Reading a nanobody interface on a baseplate protein, one mutant at a time

The target is a baseplate protein, possibly one domain of a longer chain: MSEYEEDVKDAIWIVLSTAKGERVMRPDFGCGISDFVFAYINTSTLTLIESTVREALTRWEPRIDLMAVKVSTEQISEGKLSISIDYRVRRTNNQFNLVYPFYLTEGE
The binder is a nanobody, numbered straight along its chain, and this starting design is our first reference: QVQLQESGGGLVQPGGSLRLSCAASGDTFSIYRDGWYRQSPGKQRELVATIFDGIATSHVYSVKGRFTISRENAKNAWYLQMNSLKPEDTGVYYCHARDLSRRRSWGQGTQVTVSS

Backbone model:
């Protein structure tokens, strides 16, 4: 049970941290969130980020039900968005929250 | 191999706070996932919180907003800040690490008791 949920969490992390085109054998795999680096942040941009994450996880992680995807701007002054994902593992019916940090500048 | 040592457990009243610490030593460079499990009396050990590569975090939903995992990379240590504790949080808490070879390391466990 817990090992299965660990594997699901690992897969979610991999989907979110993999840019589309990064995998030669599966170029559509991953998440398009890197397209928002340097983006101007407003309501439209936040909605697009949420939709991008939701689309990627719906497509690439079928073992979960997505309950919510929310973007927090509490640390926007530090150049950081926090993407909060609430999900339920279908097989175990257990619910989790995952927070993925996204930096608006790549530190280059 | 990696050796893990927990600290910070104890007895606390409902609504109280505790901070659990895990110190890692040994071959720590390959650790990419760190976490906390707990085992309540009569139940199986369950995953409570995870931190990935020092960056992304996850928590079982029942502790969302109450527990926060964090990591100090320079110290090879990670923490579980436990606020608004409830009797159902009572159990033995184990720190856990997984390396790139998928090997698992466990601490000895620290008792957390939430009782009036």
């Amino acid at each position: 049970m817990s090992e299965y949920e660990e594997d699901v969490k690992d897969a979610i992390w991999i989907v979110l941290s993999t840019a589309k085109g990064e995998r030669v054998m599966r170029p559509d795999f991953g998440c398009g969130i890197s397209d928002f680096v340097f983006a101007y942040i407003n309501t439209s941009t936040l909605t697009l980020i949420e939709s991008t994450v939701r689309e990627a996880l719906t497509r690439w992680e079928p073992r979960i039900d997505l309950m919510a995807v929310k973007v927090s701007t509490e640390q926007i002054s530090e150049g950081k968005l926090s993407i909060s994902i609430d999900y339920r593992v279908r097989r175990t019916n257990n619910q989790f929250n995952l927070v993925y940090p996204f930096y608006l500048t790549e530190g280059e | 191999q990696v050796q893990l040592q927990e600290s910070g457990g104890g007895l606390v009243q409902p609504g109280g706070s505790l901070r659990l610490s895990c110190a890692a030593s040994g071959d720590t460079f390959s650790i990419y996932r760190d976490g906390w499990y707990r085992q309540s009396p009569g139940k199986q050990r369950e995953l409570v919180a995870t931190i990935f590569d020092g960056i992304a975090t996850s928590h079982v939903y029942s502790v969302k907003g109450r527990f926060t995992i964090s990591r100090e990379n320079a110290k090879n240590a990670w923490y579980l800040q436990m606020n608004s504790l409830k009797p159902e949080d009572t159990g033995v808490y184990y720190c856990h690490a997984r390396d790139l070879s998928r090997r698992r390391s466990w601490g000895q466990g620290t008792q957390v008791t939430v009782s009036s």
Everything I report about structure or binding is computed, a predicted change and not a measured one.

We begin in the second binding loop, CDR2, with Asp53→Gln. From what the model says, this substitution likely has no real effect on binding, so the reference stays. Asp53 only grazes the target's Trp13, and Gln53 does the same. Elsewhere, the side chain of the binder's Ser58 picks up a hydrogen bond to the backbone of target Asn97. A residue that touches so little probably has little to lose when it is swapped.

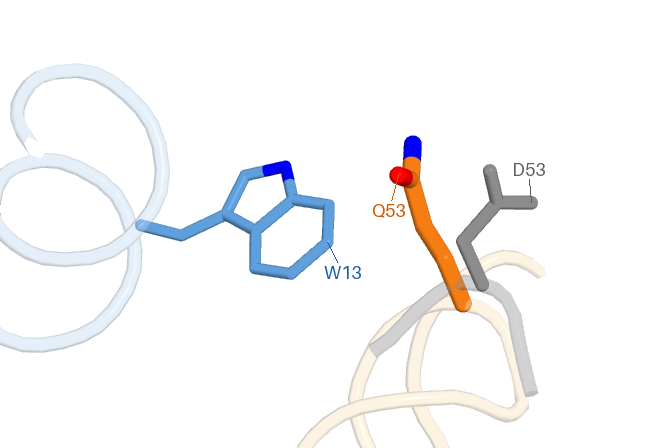
Close-up of Asp53→Gln near target Trp13, with the old side chain in gray, the new one in orange and the target's residue in blue. Each close-up shows one of several predicted models, with close polar atoms joined by dashes; the text counts only contacts that most of the models share.

The next mutant is Tyr32→Leu/Phe52→Val/Arg102→Pro, one substitution in each binding loop. Next to the reference, it is predicted to bind far worse, and we set it aside. In the reference, Tyr32 lightly touches target Asp10, Phe52 lies against Lys9 and Trp13, and Arg102 forms a salt bridge with Asp7. For the mutant, the model can't settle on a placement, so there are no new contacts to trust. One plausible contributor is the loss of the aromatic ring at 52, since valine offers Trp13 much less surface, but the three changes can't be separated.

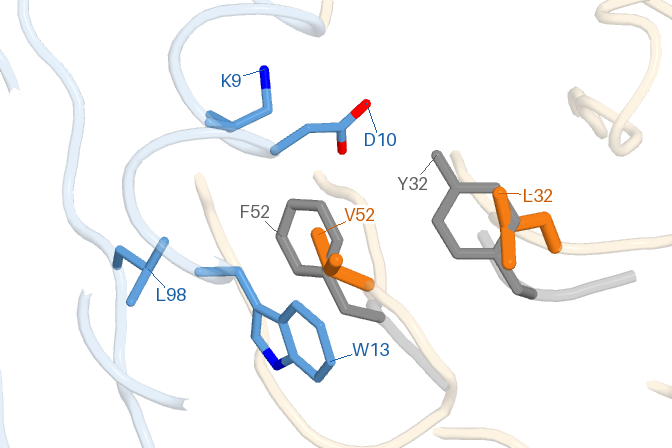
Close-up of Phe52→Val and Tyr32→Leu, with target residues Lys9, Asp10, Trp13 and Leu98.

Now a single change in the third loop, CDR3: Arg98→Lys. Compared with the reference, it produces tighter binding in the prediction, and it becomes the new reference. Arg98 makes salt bridges with target Glu6 and Asp7; Lys98 makes them with Asp7 and Asp10. Around it, the binder's Thr50 now rests on Lys9 and Ser58 bonds to the backbone of Asn97, while Arg102 gives up its salt bridge with Asp7. Either positive side chain should suit this acidic patch. Why lysine does better than arginine, the contacts don't really say.

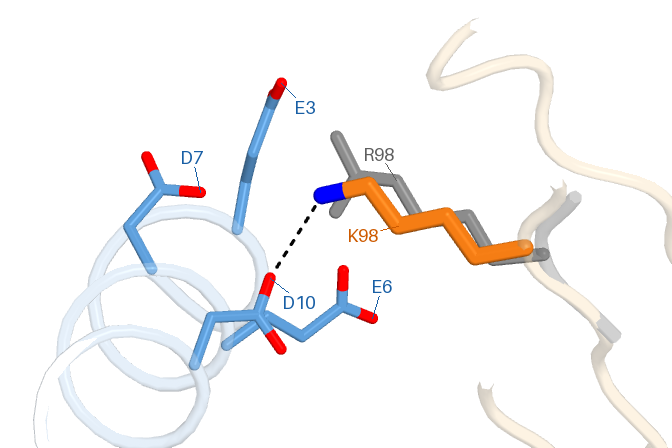
Close-up of Arg98→Lys, with target residues Glu3, Glu6, Asp7 and Asp10.

On that background we take Arg33→Gln/Phe52→Gln/Asp53→Asn, one change in CDR1 and two in CDR2. By the model's reckoning, this mutant is a far weaker binder than the reference, which stays. Arg33 had salt bridges with target Glu6 and Asp10; Gln33 keeps only a hydrogen bond to Asp10. Phe52 had covered Lys9, Asp10 and Trp13; Gln52 bonds to Lys9 and still touches Trp13. Asn53 moves into fuller contact with Trp13. Ala56 loses Tyr100, and Ser58 loses its hydrogen bond to Lys9. Again an aromatic ring has gone from 52, which may be part of the cost, though the mutant doesn't isolate it.

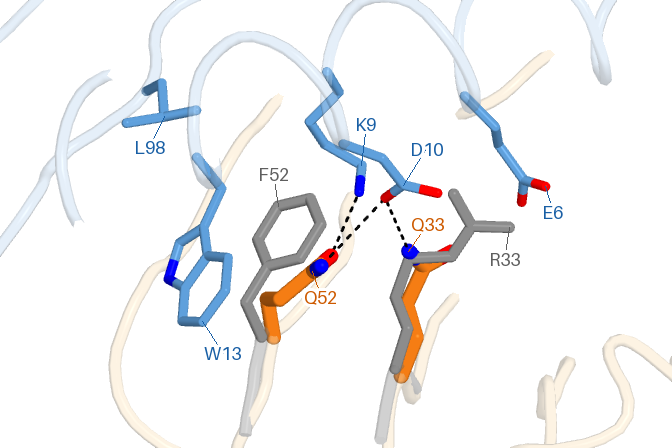
Close-up of Phe52→Gln and Arg33→Gln, with target residues Glu6, Lys9, Asp10, Trp13 and Leu98.

Staying in CDR2, consider Ile55→Met/Thr57→Leu/Ser58→Arg. From what the model says, the trio likely diminishes binding severely, and the reference is unchanged. In the reference, Ile55 sits against target Trp13 and Pro101, and Thr57 pairs backbone to backbone with Val99. Ser58 touches Lys9 and Leu98, with hydrogen bonds to Lys9 and to the backbone of Asn97. The mutant has no dependable predicted placement. One suspicion is that Arg58 brings a positive charge up to the target's Lys9, which would repel it.

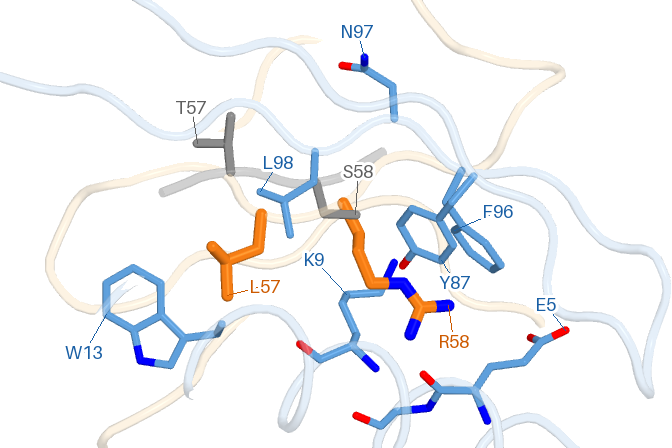
Close-up of Ser58→Arg and Thr57→Leu, laid onto the earlier design's pose, with target residues Glu5, Glu6, Lys9, Trp13, Tyr87, Phe96, Asn97 and Leu98.

Next comes a pair in the same loop, Asp53→Ile/Ile55→Gly. Next to the reference, this mutant is predicted to bind better, and both substitutions are carried forward. Asp53 had only brushed target Trp13, whereas Ile53 packs against it. Ile55 had touched Trp13 and Pro101, whereas Gly55 just skims Val99 and Pro101. Tyr32 gains contact with Asp10, and Tyr61 gains a hydrogen bond to Asp86 but loses its packing on Phe96. Ala56 lets go of Trp13. A nonpolar side chain probably suits Trp13 better than a charged one, but the two substitutions share the credit.

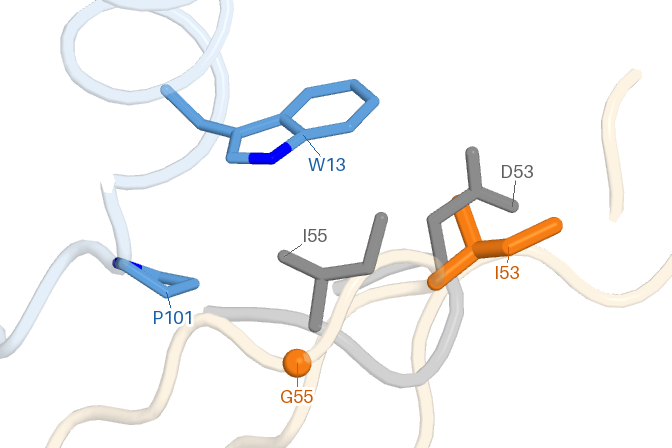
Close-up of Ile55→Gly and Asp53→Ile, with target residues Trp13 and Pro101.

That leaves two neighboring glycines, and the next mutant fills both: Gly54→Phe/Gly55→Thr. In the binder, compared with the reference, this produces far looser binding by prediction, and we don't keep it. Gly54 had barely met target Pro101, and Gly55 barely met Val99 and Pro101. With the new side chains, the model finds no reliable arrangement. The bulk of phenylalanine at 54 may simply not fit this turn of the loop, though position 55 changed too.

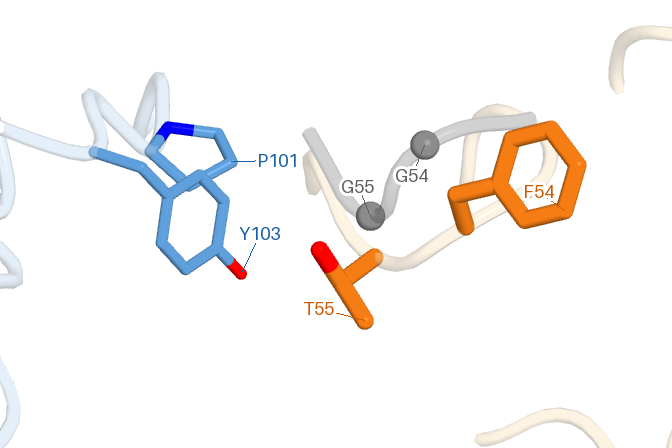
Close-up of Gly54→Phe and Gly55→Thr, with target residues Pro101 and Tyr103.

Further along CDR2 we have Ala56→Phe/His59→Leu. By the model's reckoning, this mutant is about as good a binder as the reference, which stays. Ala56 touches only target Tyr100; Phe56 spreads over Trp13, Leu16, Tyr100 and Pro101. Leu59 keeps the backbone pairing with Asn97 that His59 had. Tyr61 regains Phe96 but loses its hydrogen bond to Asp86, and Thr50 loses one to Lys9. The larger aromatic surface may be offset by those lost polar contacts.

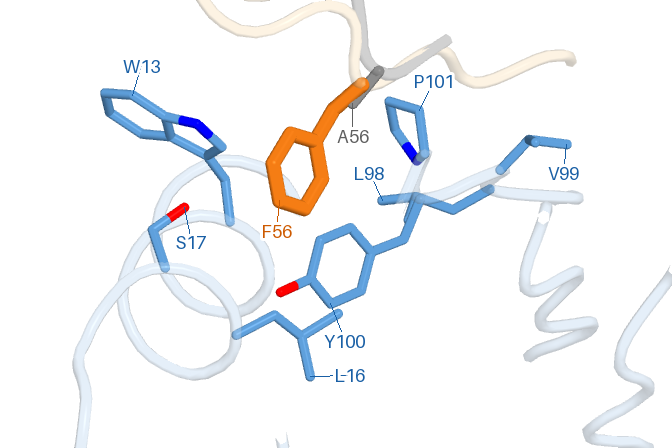
Close-up of Ala56→Phe, with target residues Trp13, Leu16, Ser17, Leu98, Val99, Tyr100 and Pro101.

Now three larger aromatic residues at once: Phe52→Tyr/Ile53→Tyr/Ser58→Trp. From what the model says, the set likely has no net effect on binding, and the reference holds. Tyr52 still packs on target Asp10 and Trp13 and adds hydrogen bonds to Lys9 and Asp10. Tyr53 only grazes Trp13, where Ile53 had packed. Trp58 reaches Met1, Lys9, Tyr87, Phe96 and Leu98, but Ser58's bond to the Asn97 backbone is gone. Tyr32 also loses its contacts with Asp10, and Arg33 its packing on Glu6. Gains in one place and losses in another may cancel.

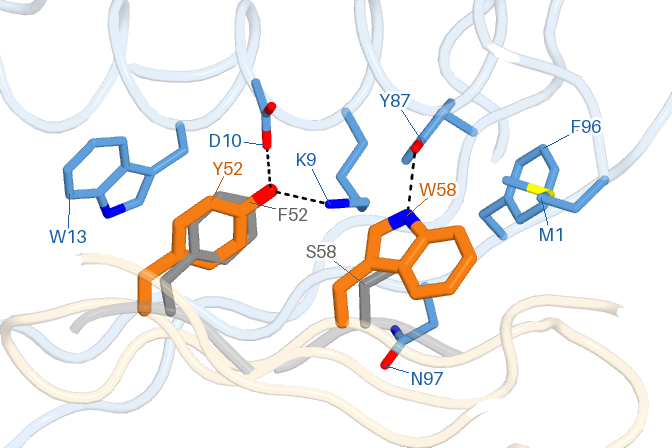
Close-up of Ser58→Trp and Phe52→Tyr, with target residues Met1, Lys9, Asp10, Trp13, Tyr87, Phe96 and Asn97.

The following mutant touches all three loops: Arg33→Leu/Ser58→Leu/Arg104→Ser. Next to the reference, it is predicted to bind better, and all three substitutions go into the new reference. On paper it gives up a lot. Arg33 had salt bridges with target Glu6 and Asp10, and Leu33 only brushes that area. Arg104 had salt bridges with Glu3 and Glu6, and Ser104 has no steady contact. At 58, though, serine's hydrogen bonds give way to leucine packing on Lys9, Tyr87, Phe96 and Leu98. Lys98 also now packs on Glu6. Leucine's match to that largely nonpolar patch may help outweigh the lost charges, but no single substitution can claim the result.

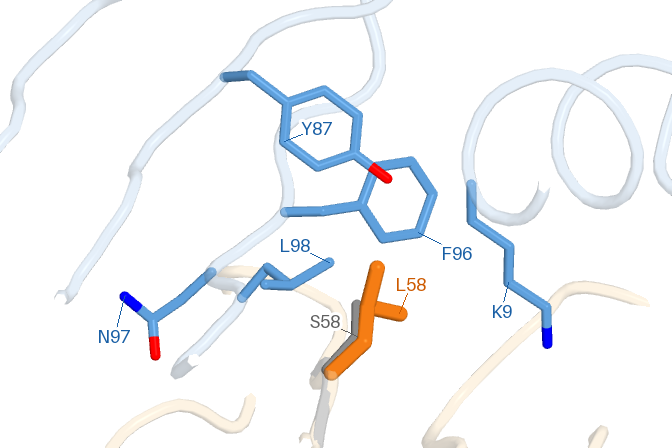
Close-up of Ser58→Leu, with target residues Lys9, Tyr87, Phe96, Asn97 and Leu98.

Back to CDR1 for one change, Leu33→Phe. In the binder, compared with the reference, it produces roughly equivalent binding by prediction, so the reference stays. Leu33 skims target Glu6, Lys9 and Asp10, while Phe33 packs on Asp10. Phe52 gains Leu98, but Tyr32 and Thr50 lose hydrogen bonds, to Asp10 and Lys9 respectively. The extra ring contact and the lost polar ones may balance.

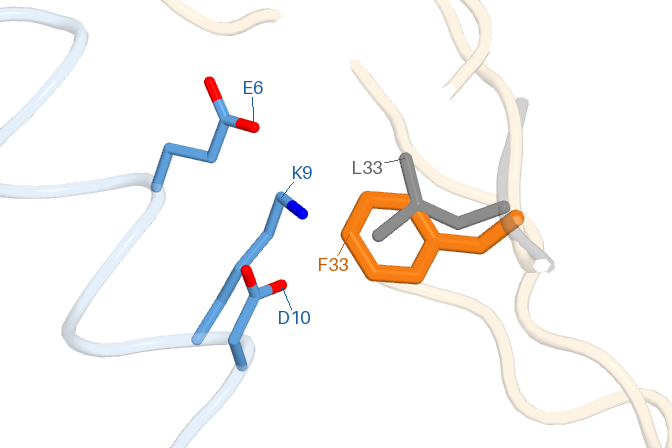
Close-up of Leu33→Phe, with target residues Glu6, Lys9 and Asp10.

The same substitution returns with company in Tyr32→Phe/Leu33→Phe/Ile53→Thr. By the model's reckoning, this mutant is about as good a binder as the reference, and nothing is carried forward. Phe32 loses tyrosine's hydrogen bond to target Asp10 but still packs on Trp13. Phe33 packs on Asp10 and Trp13, and Thr53 holds on to Trp13. Contact with Trp13 therefore survives at 32 and 53, which may be why so little changes.

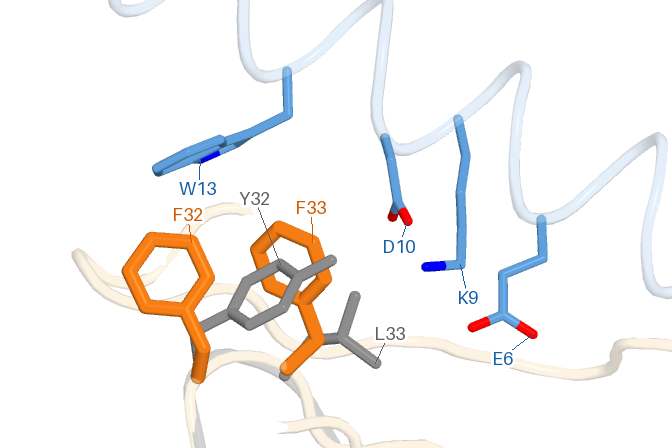
Close-up of Leu33→Phe and Tyr32→Phe, with target residues Glu6, Lys9, Asp10 and Trp13.

His59→Val is a single change at the end of CDR2. From what the model says, it likely has no real effect on binding, and the reference remains. His59 pairs backbone to backbone with target Asn97, and Val59 does exactly the same. Since the contact belongs to the backbone, the side chain probably matters little.

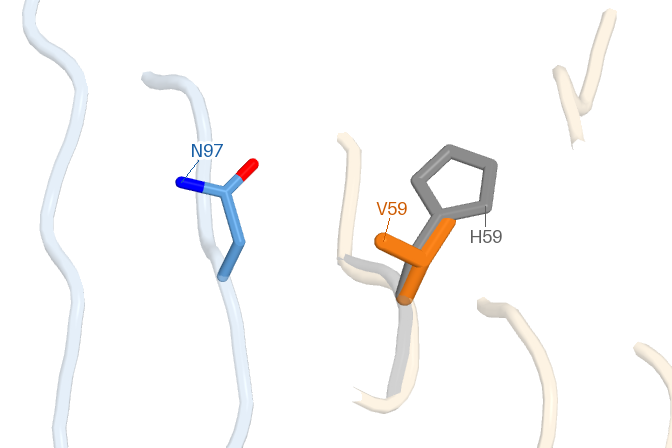
Close-up of His59→Val, with target residue Asn97.

Next door, also alone, is Leu58→Arg. Next to the reference, this mutant is predicted to bind far worse, and it is dropped. Leu58 packs on target Lys9, Tyr87, Phe96 and Leu98; with Arg58 the model has no trustworthy placement. Arginine puts a positive charge beside Lys9 and in a mostly nonpolar patch, a likely mismatch. This time no other substitution shares the blame.

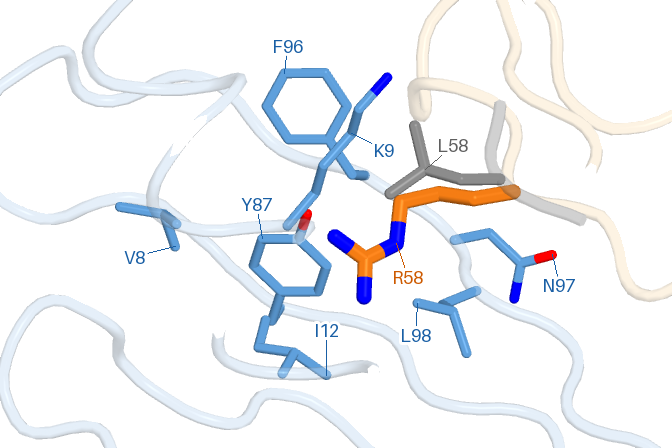
Close-up of Leu58→Arg, laid onto the earlier design's pose, with target residues Val8, Lys9, Ile12, Tyr87, Phe96, Asn97 and Leu98.

We now combine CDR2 and CDR3 in Gly54→Leu/Ala56→Phe/Arg102→Leu. In the binder, compared with the reference, this produces looser binding by prediction, and the reference stands. Leu54 packs on target Trp13, and Phe56 adds Trp13 and Pro101 to Tyr100. Against that, Arg102 had a salt bridge with Asp10, and Leu102 has no lasting contact. Tyr37 loses Ser2, Leu47 loses Phe96, and Thr50 loses its hydrogen bond to Lys9. The missing positive charge at 102 is a reasonable suspect, but not a proven one.

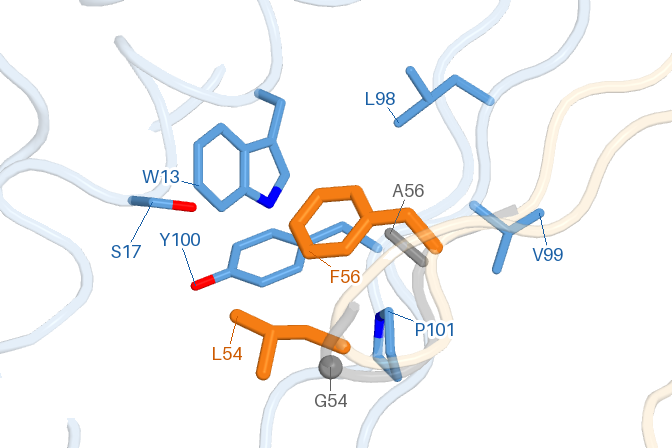
Close-up of Ala56→Phe and Gly54→Leu, with target residues Trp13, Ser17, Leu98, Val99, Tyr100 and Pro101.

Then there is Gly54→Ile/Leu58→Pro. By the model's reckoning, this mutant is a far weaker binder than the reference, and neither substitution is kept. Gly54 barely touches target Pro101, while Leu58 covers Lys9, Tyr87, Phe96 and Leu98. The mutant gets no confident placement. Proline's rigid ring may disturb the backbone between Thr57 and His59, both of which pair with the target, though Ile54 could contribute as well.

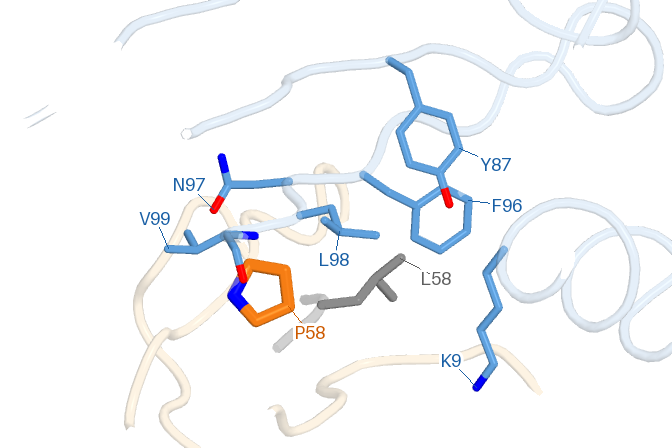
Close-up of Leu58→Pro, laid onto the earlier design's pose, with target residues Lys9, Tyr87, Phe96, Asn97, Leu98 and Val99.

So the best design overall is the reference we have just been using, with Arg33→Leu, Asp53→Ile, Ile55→Gly, Ser58→Leu, Arg98→Lys and Arg104→Ser. It is predicted to bind far better than the starting design, though whether it binds in reality is unknown: QVQLQESGGGLVQPGGSLRLSCAASGDTFSIYLDGWYRQSPGKQRELVATIFIGGATLHVYSVKGRFTISRENAKNAWYLQMNSLKPEDTGVYYCHAKDLSRRSSWGQGTQVTVSS

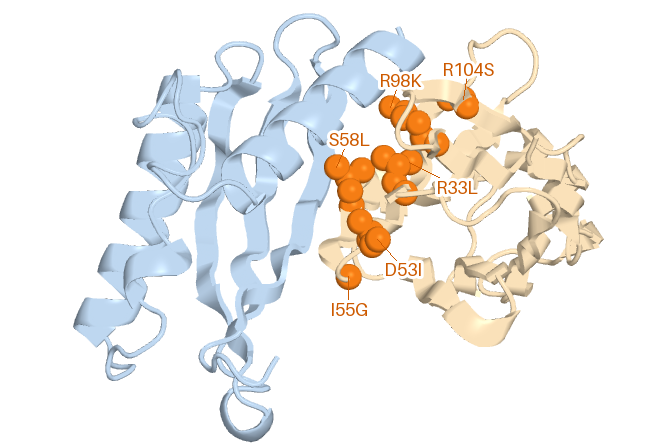
The whole final complex, with the target in pale blue, the binder in pale orange and the side chains that differ from the start as orange spheres.

What, then, does this target want from a binder? The predictions favor a nonpolar side chain at 58, over Lys9, Tyr87, Phe96 and Leu98. Leucine arrived there in an improving set and tryptophan was tolerated in another, while arginine is the clearest thing to avoid. At 52 they favor an aromatic residue against Lys9 and Trp13: tyrosine was tolerated, whereas valine and glutamine appeared only in mutants that fell far behind. Position 53 is more forgiving, with isoleucine a good partner for Trp13.

Opposite the acidic residues Glu6 and Asp10, the predictions favor lysine at 98, the one improvement seen in isolation. Keeping Arg102 looks prudent, since both its replacements came in losing sets. More positive charge isn't always better, because the design improved while losing Arg33 and Arg104, and at 33 leucine and phenylalanine serve about equally.

Leave Gly54 alone, as every set that filled it lost ground, though it was never tested by itself. Finally, protect the backbone pairing of 57 and 59 with Val99 and Asn97. The side chain at 59 can vary, but a proline nearby is a risk.